The starting design is a 112-residue nanobody that sits against a patch of strands and an adjoining loop on a thioesterase domain-containing protein from Halomonas. All structures and binding effects here are model predictions, and experiments might show something different.

Target sequence: MSNPFIELVGAELVEQLPGQCLWRLDRRECHGNPHGSLHGGVISTLLDVACAYSGAIPLVPLKAVEANQRPATLSLTLQFLAKAKGNSFVAKGRRTGGGKRIFFAEAQLFSDDGTLVAMAMGSFCMQQADGLHATGEPANFDSI

Starting nanobody: EVQLVESGGGLVQAGGSLRLSCVASGIIIEESGMAWYRQPPGNERDWVATILWDVTLYADSVKGRFTVSRDNAKNTLYLQMNSLEPEDTATYYCWDGENKIWGQGTLVTVSS

A model of the two together, with the target as the first chain:
């Protein structure tokens, strides 16, 4: 999956299925503070991509012209539950609801020692292939 | 209430194998970060292995010899331990990282 910021951070997609995904981060020095915890921004990036990419593959196959790619984050709420110490971290995102254009998702981040270190929930918007929304048409929430 | 019950420990000769089990109740282990730790006699608990959905992670000292897995239908976590060495002697605990719950432990003794 090609995204310059995700590549800069070093997060890797492990698995992506309709309604869920797994991401892994192997820790680099640039991710943390001197005390060995991940920076809150890195944690936020992992949870954001886990949520967003959990809904990127439709739960039910759609016509190719409808199913079109990269979700934009509309809202993301995070809870930081424990210090993120360790050498590897795994995030799982899952879609929790929504329709064609707007979906809701949640994610959890665990450290390599099995500790749950953070969680998030958010809302996301599916986008057109070229990133344009030429008409500005309102989202239709009735089609959940 | 969440409970974790380990079993499968015992005495085994060096080079041998054991399979540990951790039966969980009160949680769905598929949805939690599950890990194995061990406490050698007179020492602190050390992390051994973790399973997070389809990702498995191992301490360097056990890579290639130990395999963590789970059976979601039985709500059971496993640790397959091969090529055992006397240094693997410890009480082994399973750990639920979401609820922060330990099992009671199962003793593994590896004789030379």

Residues are numbered sequentially along each chain, not by an antibody scheme. In the binder's CDR2, Leu52, Trp53 and Val55 cover a surface formed by target Leu22, Val90, Lys92 and Phe110. Binder Tyr37, Trp47 and Thr50 hydrogen-bond to the backbone of the target loop at Asp112 and Asp113, while CDR3 lies against target Leu116. Each variant is compared with the parent sequence, meaning the best design up to that point.

The first variant combines Trp53Glu and Gly97Pro. Trp53 rests on target Leu22, Val90, Lys92 and Phe110, and Gly97 makes a backbone-to-backbone hydrogen bond with target Leu116. Predicted binding is far weaker than for the parent sequence. No reliable pose emerges. Proline restricts the backbone and lacks an amide hydrogen, while glutamate removes a large ring, so either could be responsible.

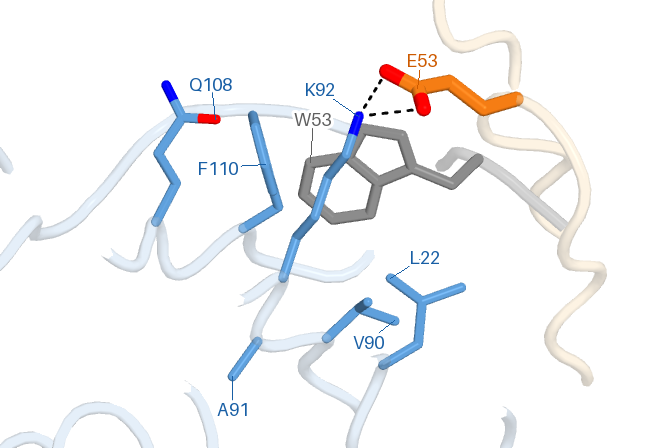
Trp53Glu beside target Leu22, Val90, Lys92 and Phe110, with the old side chain in gray, the new one in orange and target residues in blue. These views use one predicted model apiece and draw its polar contacts as dashes; the text counts only contacts that most of the models share.

Next come Thr50Arg and Trp95Tyr. Thr50 lies against target Asp112 and hydrogen-bonds to its backbone, while Trp95 in CDR3 grazes target Asp113, Gly114 and Thr115. In this variant, the modelled interaction is greatly weakened, and the binder cannot be placed with confidence. Arginine might seem suited to an acidic loop, but it may be too long for this spot.

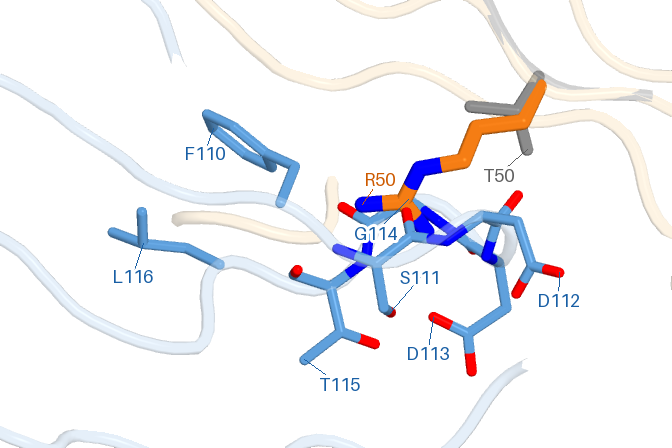
Thr50Arg, laid onto the parent's pose, with target residues Phe110 through Leu116.

Another variant pairs Glu31Asp with Thr50Ala. Glu31 in CDR1 only brushes target Gln108, whereas Thr50 holds the backbone of target Asp112. This binder is a weaker predicted hit than the parent sequence. Asp31 still brushes Gln108, but Ala50 loses the hydrogen bond. Trp53 gains contact with target Ala91 and Gln108, and Gly97 loses its bond to target Leu116. The missing threonine hydroxyl is a plausible cause.

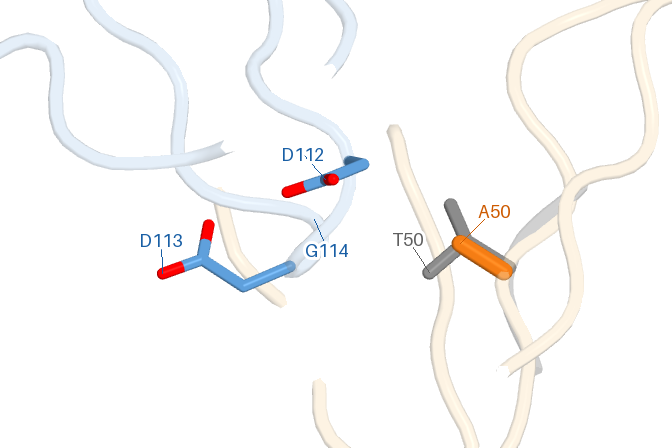
Thr50Ala next to target Asp112, Asp113 and Gly114.

Trp53Phe and Glu98Lys change the large CDR2 ring and a CDR3 residue that leans on target Leu116. Computed binding strength is lower than for the parent sequence. The nanobody adopts a different pose, with Lys98 against target Glu15. Phe53 keeps target Leu22 and Lys92 but loses Val90 and Phe110. The smaller ring or the reversed charge could be behind the shift.

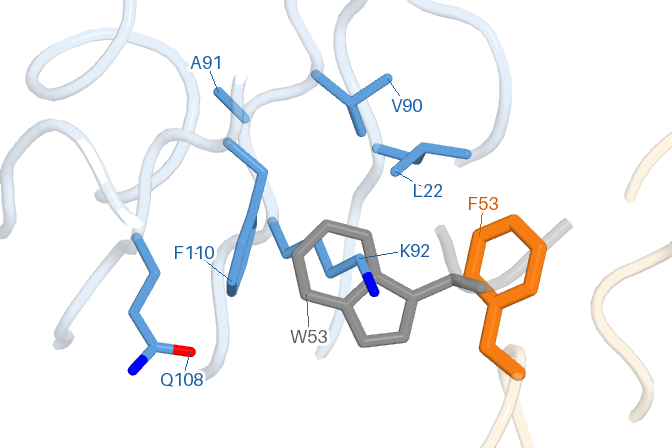
Trp53Phe with target Leu22, Val90, Lys92 and Phe110.

Val55Ile comes together with Glu98Ser. Val55 touches target Val90, and Glu98 rests on target Leu116. The predicted interaction is strengthened, and this variant becomes the parent sequence. Ile55 reaches target Val14 and Leu22 as well as Val90, Ser98 makes only glancing contact, and Tyr37 shifts its hydrogen bond from the backbone of target Asp113 to the side chain. Fuller hydrophobic packing probably helps, though removing a negative charge near an acidic loop may also contribute.

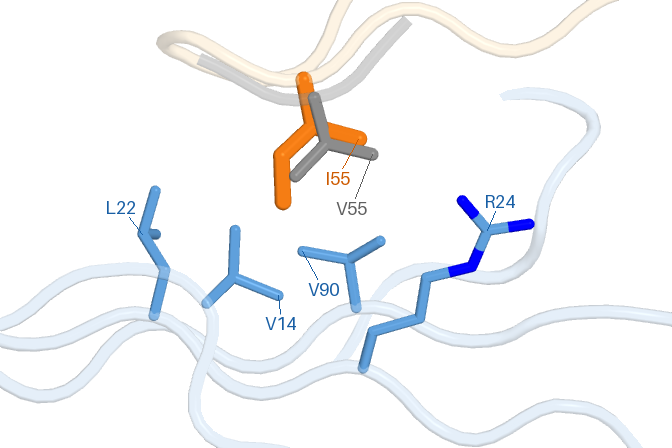
Val55Ile among target Val14, Leu22, Arg24 and Val90.

Ile55Lys and Gly97Trp alter that hydrophobic contact and the glycine bonded to target Leu116. The result is a far weaker predicted hit than the parent sequence, with no dependable pose. Lysine would bring a charge onto a nonpolar patch, and tryptophan would need room where the two backbones meet.

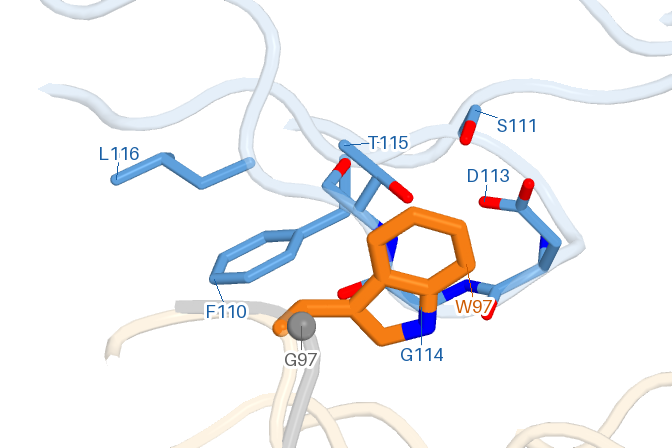
Gly97Trp, laid onto the parent's pose, near target Phe110 and Asp113 through Leu116.

The next pair is Asp54Gly and Gly97Ala. Asp54 sits close to the like charge of target Glu15, and Gly97 pairs with the target backbone. Modelled binding is far weaker than for the parent sequence, and the pose is uncertain. Any relief of charge repulsion seems outweighed, perhaps by a looser CDR2 or by the added methyl group in CDR3.

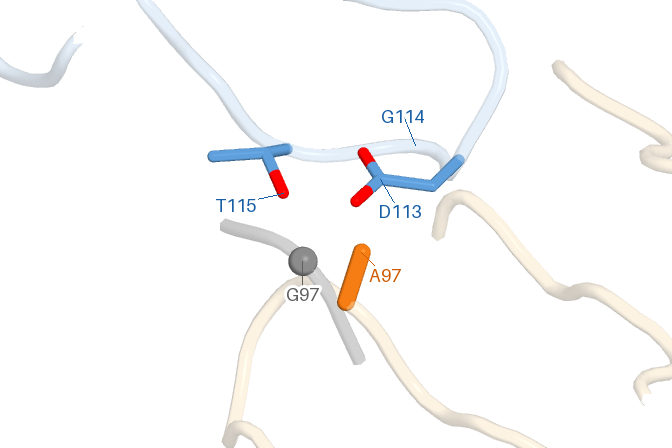
Gly97Ala beside target Asp113, Gly114 and Thr115.

Ala35Lys and Trp53Tyr follow. Ala35 in CDR1 just reaches target Asp113, while Trp53 covers the strand surface around target Val90. The computed interaction is greatly weakened, leaving no trustworthy contacts to read. Lysine may not fit in alanine's space, although the change of ring cannot be excluded.

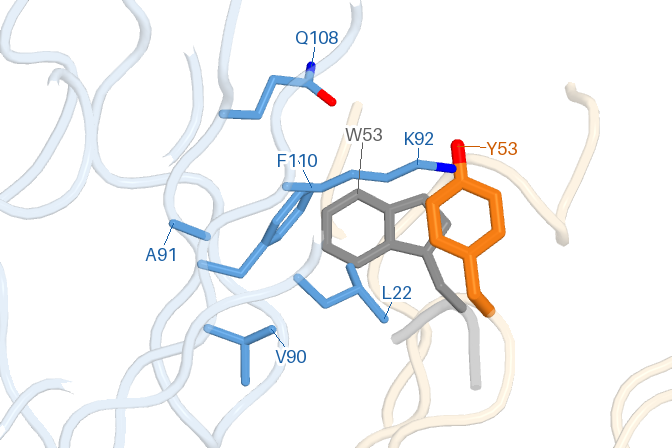
Trp53Tyr, laid onto the parent's pose, with target Leu22, Val90, Lys92 and Phe110.

Gly97Ala on its own adds a methyl group to the residue bonded to target Leu116. This binder is a far weaker predicted hit than the parent sequence and has no reliable pose. Here the substitution is isolated, and it could account for the earlier result with Asp54Gly. The position probably needs glycine's small size or its unusual backbone freedom.

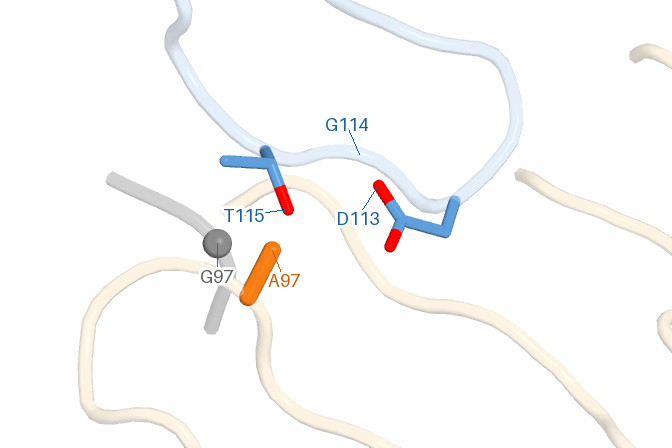
Gly97Ala and the target loop from Asp113 to Thr115.

Trp95Arg is then combined with Gly97Ala. In the parent sequence, Trp95 hydrogen-bonds to the backbone of target Asp113, and Gly97 to that of Leu116. Predicted binding strength is far lower, with no settled placement. A positive charge near the acidic loop evidently does not make up for the alanine.

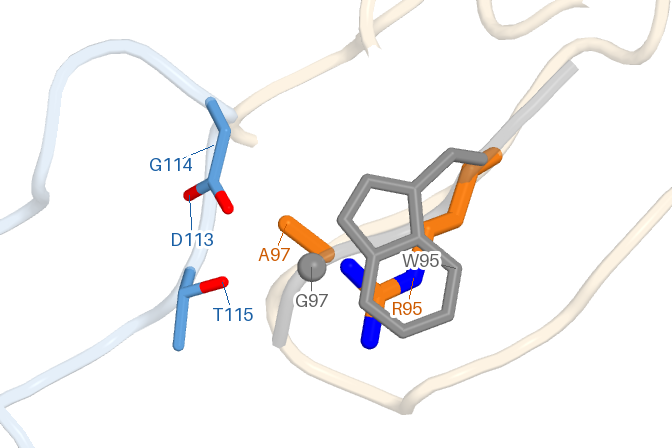
Gly97Ala and Trp95Arg with target Asp113, Gly114 and Thr115.

Leu52Ile and Trp53Glu change neighbors in CDR2. Both old residues touch target Val90 and Phe110, and Trp53 also touches Leu22 and Lys92. The modelled interaction is strengthened, so both substitutions enter the parent sequence. Ile52 keeps leucine's contacts, while Glu53 lies along Leu22 and Lys92 and forms a salt bridge with the lysine. Binder Lys100 also gains a hydrogen bond to the backbone of target Leu116. The salt bridge is an attractive explanation, though Ile52 may share the credit. The result also points to Gly97Pro as the likelier problem in the first variant.

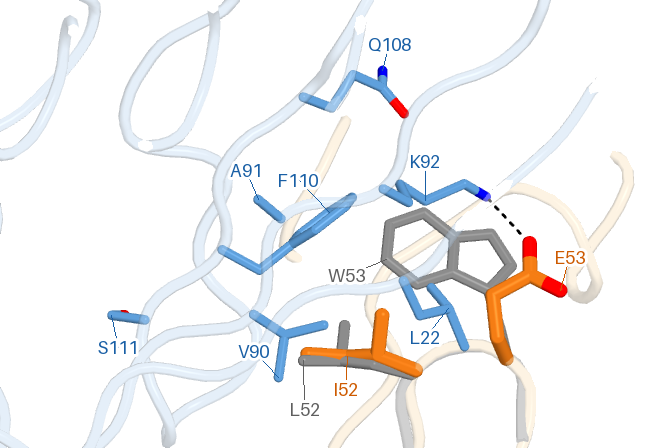
Trp53Glu and Leu52Ile with target Leu22, Val90, Lys92 and Phe110.

The next variant carries Ile55Asn and Ser98Leu. Ile55 contacts target Val14, Leu22 and Val90, while Ser98 skims target Phe110, Gly114 and Leu116. It is a far weaker predicted hit than the parent sequence, and its pose is unresolved. A polar amide probably suits the hydrophobic patch poorly, and leucine might also crowd CDR3.

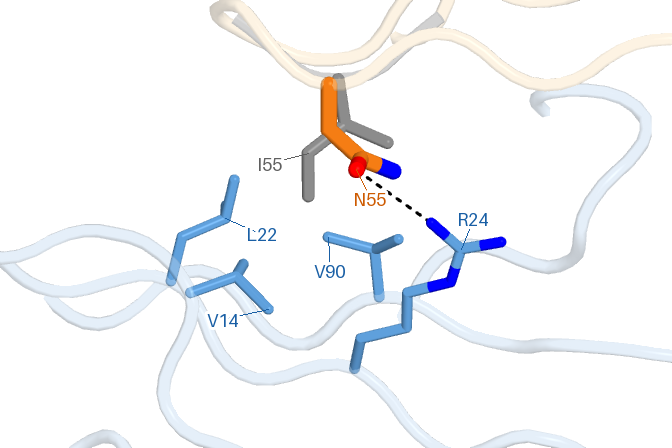
Ile55Asn among target Val14, Leu22, Arg24 and Val90.

Ile52Phe is paired with Lys100Ile. Ile52 sits on target Val90 and Phe110, and Lys100 bonds to the backbone of target Leu116. Computed binding is far weaker than for the parent sequence, with no convincing pose. The ring may be too bulky, and replacing the lysine may cost its hydrogen bond.

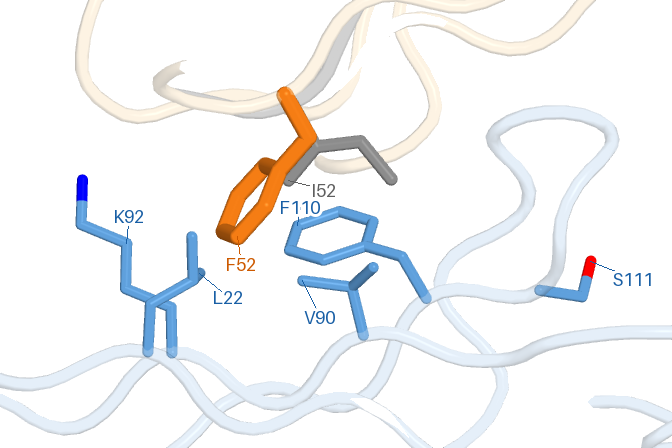
Ile52Phe near target Leu22, Val90, Lys92 and Phe110.

Trp95Ala trims a side chain that now only grazes target Asp113, Gly114 and Thr115. The predicted interaction is greatly weakened, and the binder has no reliable placement. Such light contacts do not explain the loss. The tryptophan may instead support the shape of the nanobody's own binding surface.

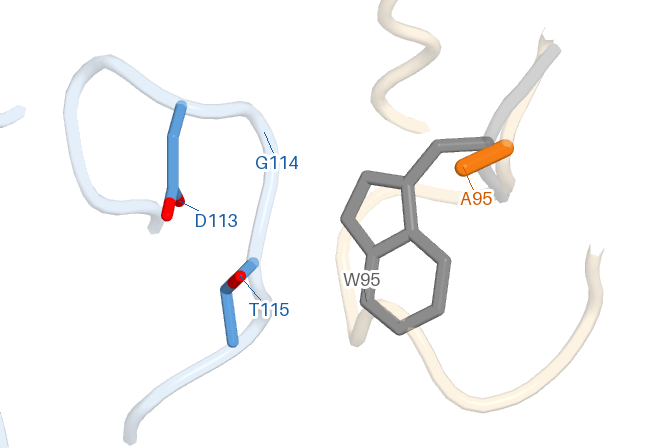
Trp95Ala, laid onto the parent's pose, beside target Asp113, Gly114 and Thr115.

Leu57Phe changes a CDR2 residue that rests against target Asp112. This binder is a stronger predicted hit and becomes the parent sequence. Phe57 keeps Asp112 and also contacts target Arg24, Ser88 and Val90, so the broader ring probably helps by covering more of the strand surface. Elsewhere, Tyr37 loses its hydrogen bond to target Asp113, and Asp54 is no longer close to target Glu15.

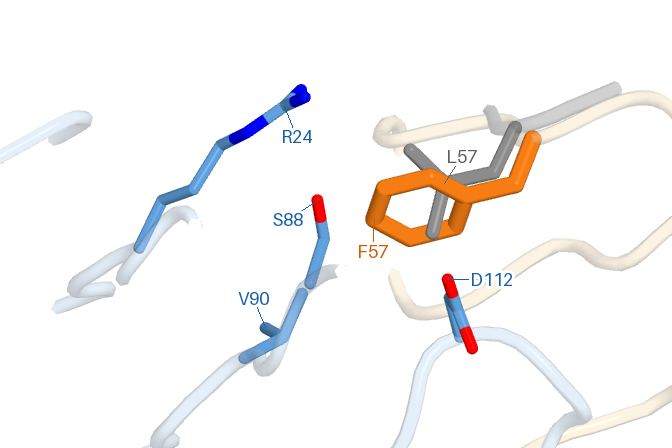
Leu57Phe with target Arg24, Ser88, Val90 and Asp112.

Thr50Ser and Glu53Thr alter the residues that hydrogen-bond to target Asp112 and pair with target Lys92, respectively. Modelled binding strength is lower than for the parent sequence. The pose changes: Ser50 bonds to target Gln20, and Thr53 only brushes target Val14 and Leu22. Losing the salt bridge, the methyl group of Thr50, or both may leave CDR2 less firmly positioned.

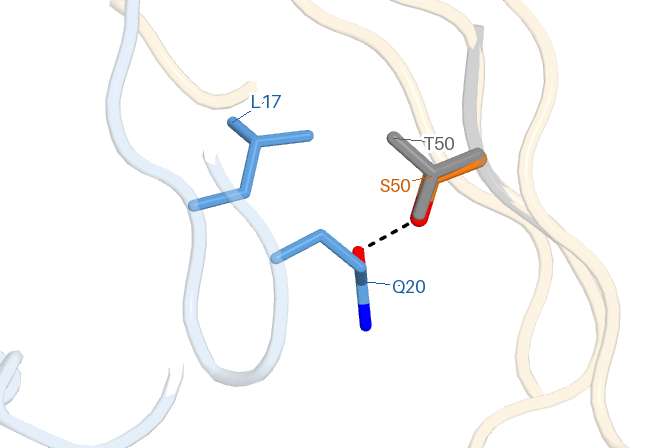
Thr50Ser near target Leu17 and Gln20, with the parent binder laid onto the new pose.

Ile52Trp and Ser98Glu change the residue on target Val90 and Phe110 and the serine now resting on target Leu116. The computed interaction is greatly weakened, and no dependable pose is found. Since the starting design accommodates Glu98, the bulk of tryptophan is the likelier cause, in line with the variant containing Ile52Phe.

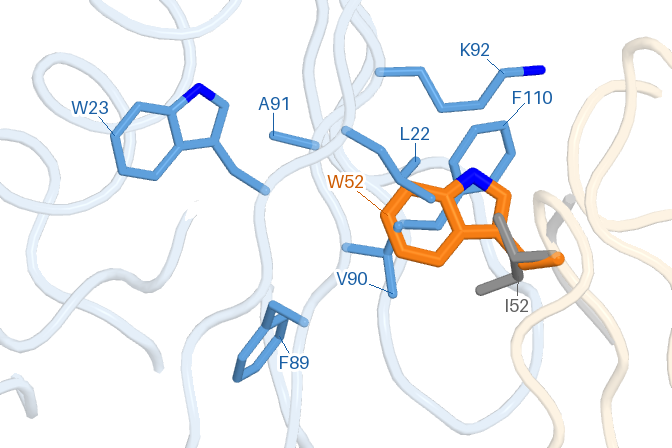
Ile52Trp, laid onto the parent's pose, with target Leu22, Val90, Lys92 and Phe110.

The best design overall carries Leu52Ile, Trp53Glu, Val55Ile, Leu57Phe and Glu98Ser. It is predicted to bind far better than the starting nanobody, and its interface is modelled with confidence.

Final nanobody: EVQLVESGGGLVQAGGSLRLSCVASGIIIEESGMAWYRQPPGNERDWVATIIEDITFYADSVKGRFTVSRDNAKNTLYLQMNSLEPEDTATYYCWDGSNKIWGQGTLVTVSS

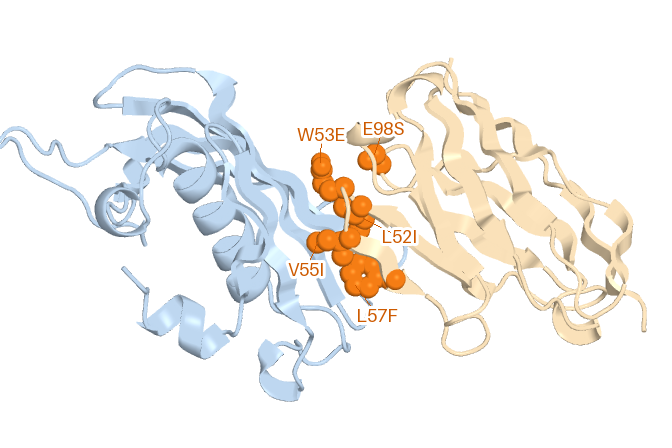
The whole final complex, with the target in pale blue, the binder in pale orange and the side chains that differ from the start as orange spheres.

For this target, the predictions favor a CDR2 that matches the strand surface in both size and chemistry. That means a medium aliphatic residue such as Ile52 over target Val90 and Phe110, a hydrophobic Ile55 against target Val14, Leu22 and Val90, and an acidic Glu53 beside target Lys92. An aromatic Phe57 spans target Arg24, Ser88, Val90 and Asp112, and is the only improvement traced to a single substitution.

Along the target loop, the favored design keeps Trp47 and Thr50 against target Asp112 and Asp113. Gly97 and Lys100 hydrogen-bond to the backbone of target Leu116, with a small Ser98 alongside. The clearest things to avoid are replacing Gly97 and stripping the ring from Trp95, since alanine alone at either site sharply reduces predicted binding. With less certainty, because they come from paired substitutions, the predictions also disfavor aromatic rings at binder position 52, polar or charged residues at 55, a lysine at 35 and replacements for Thr50.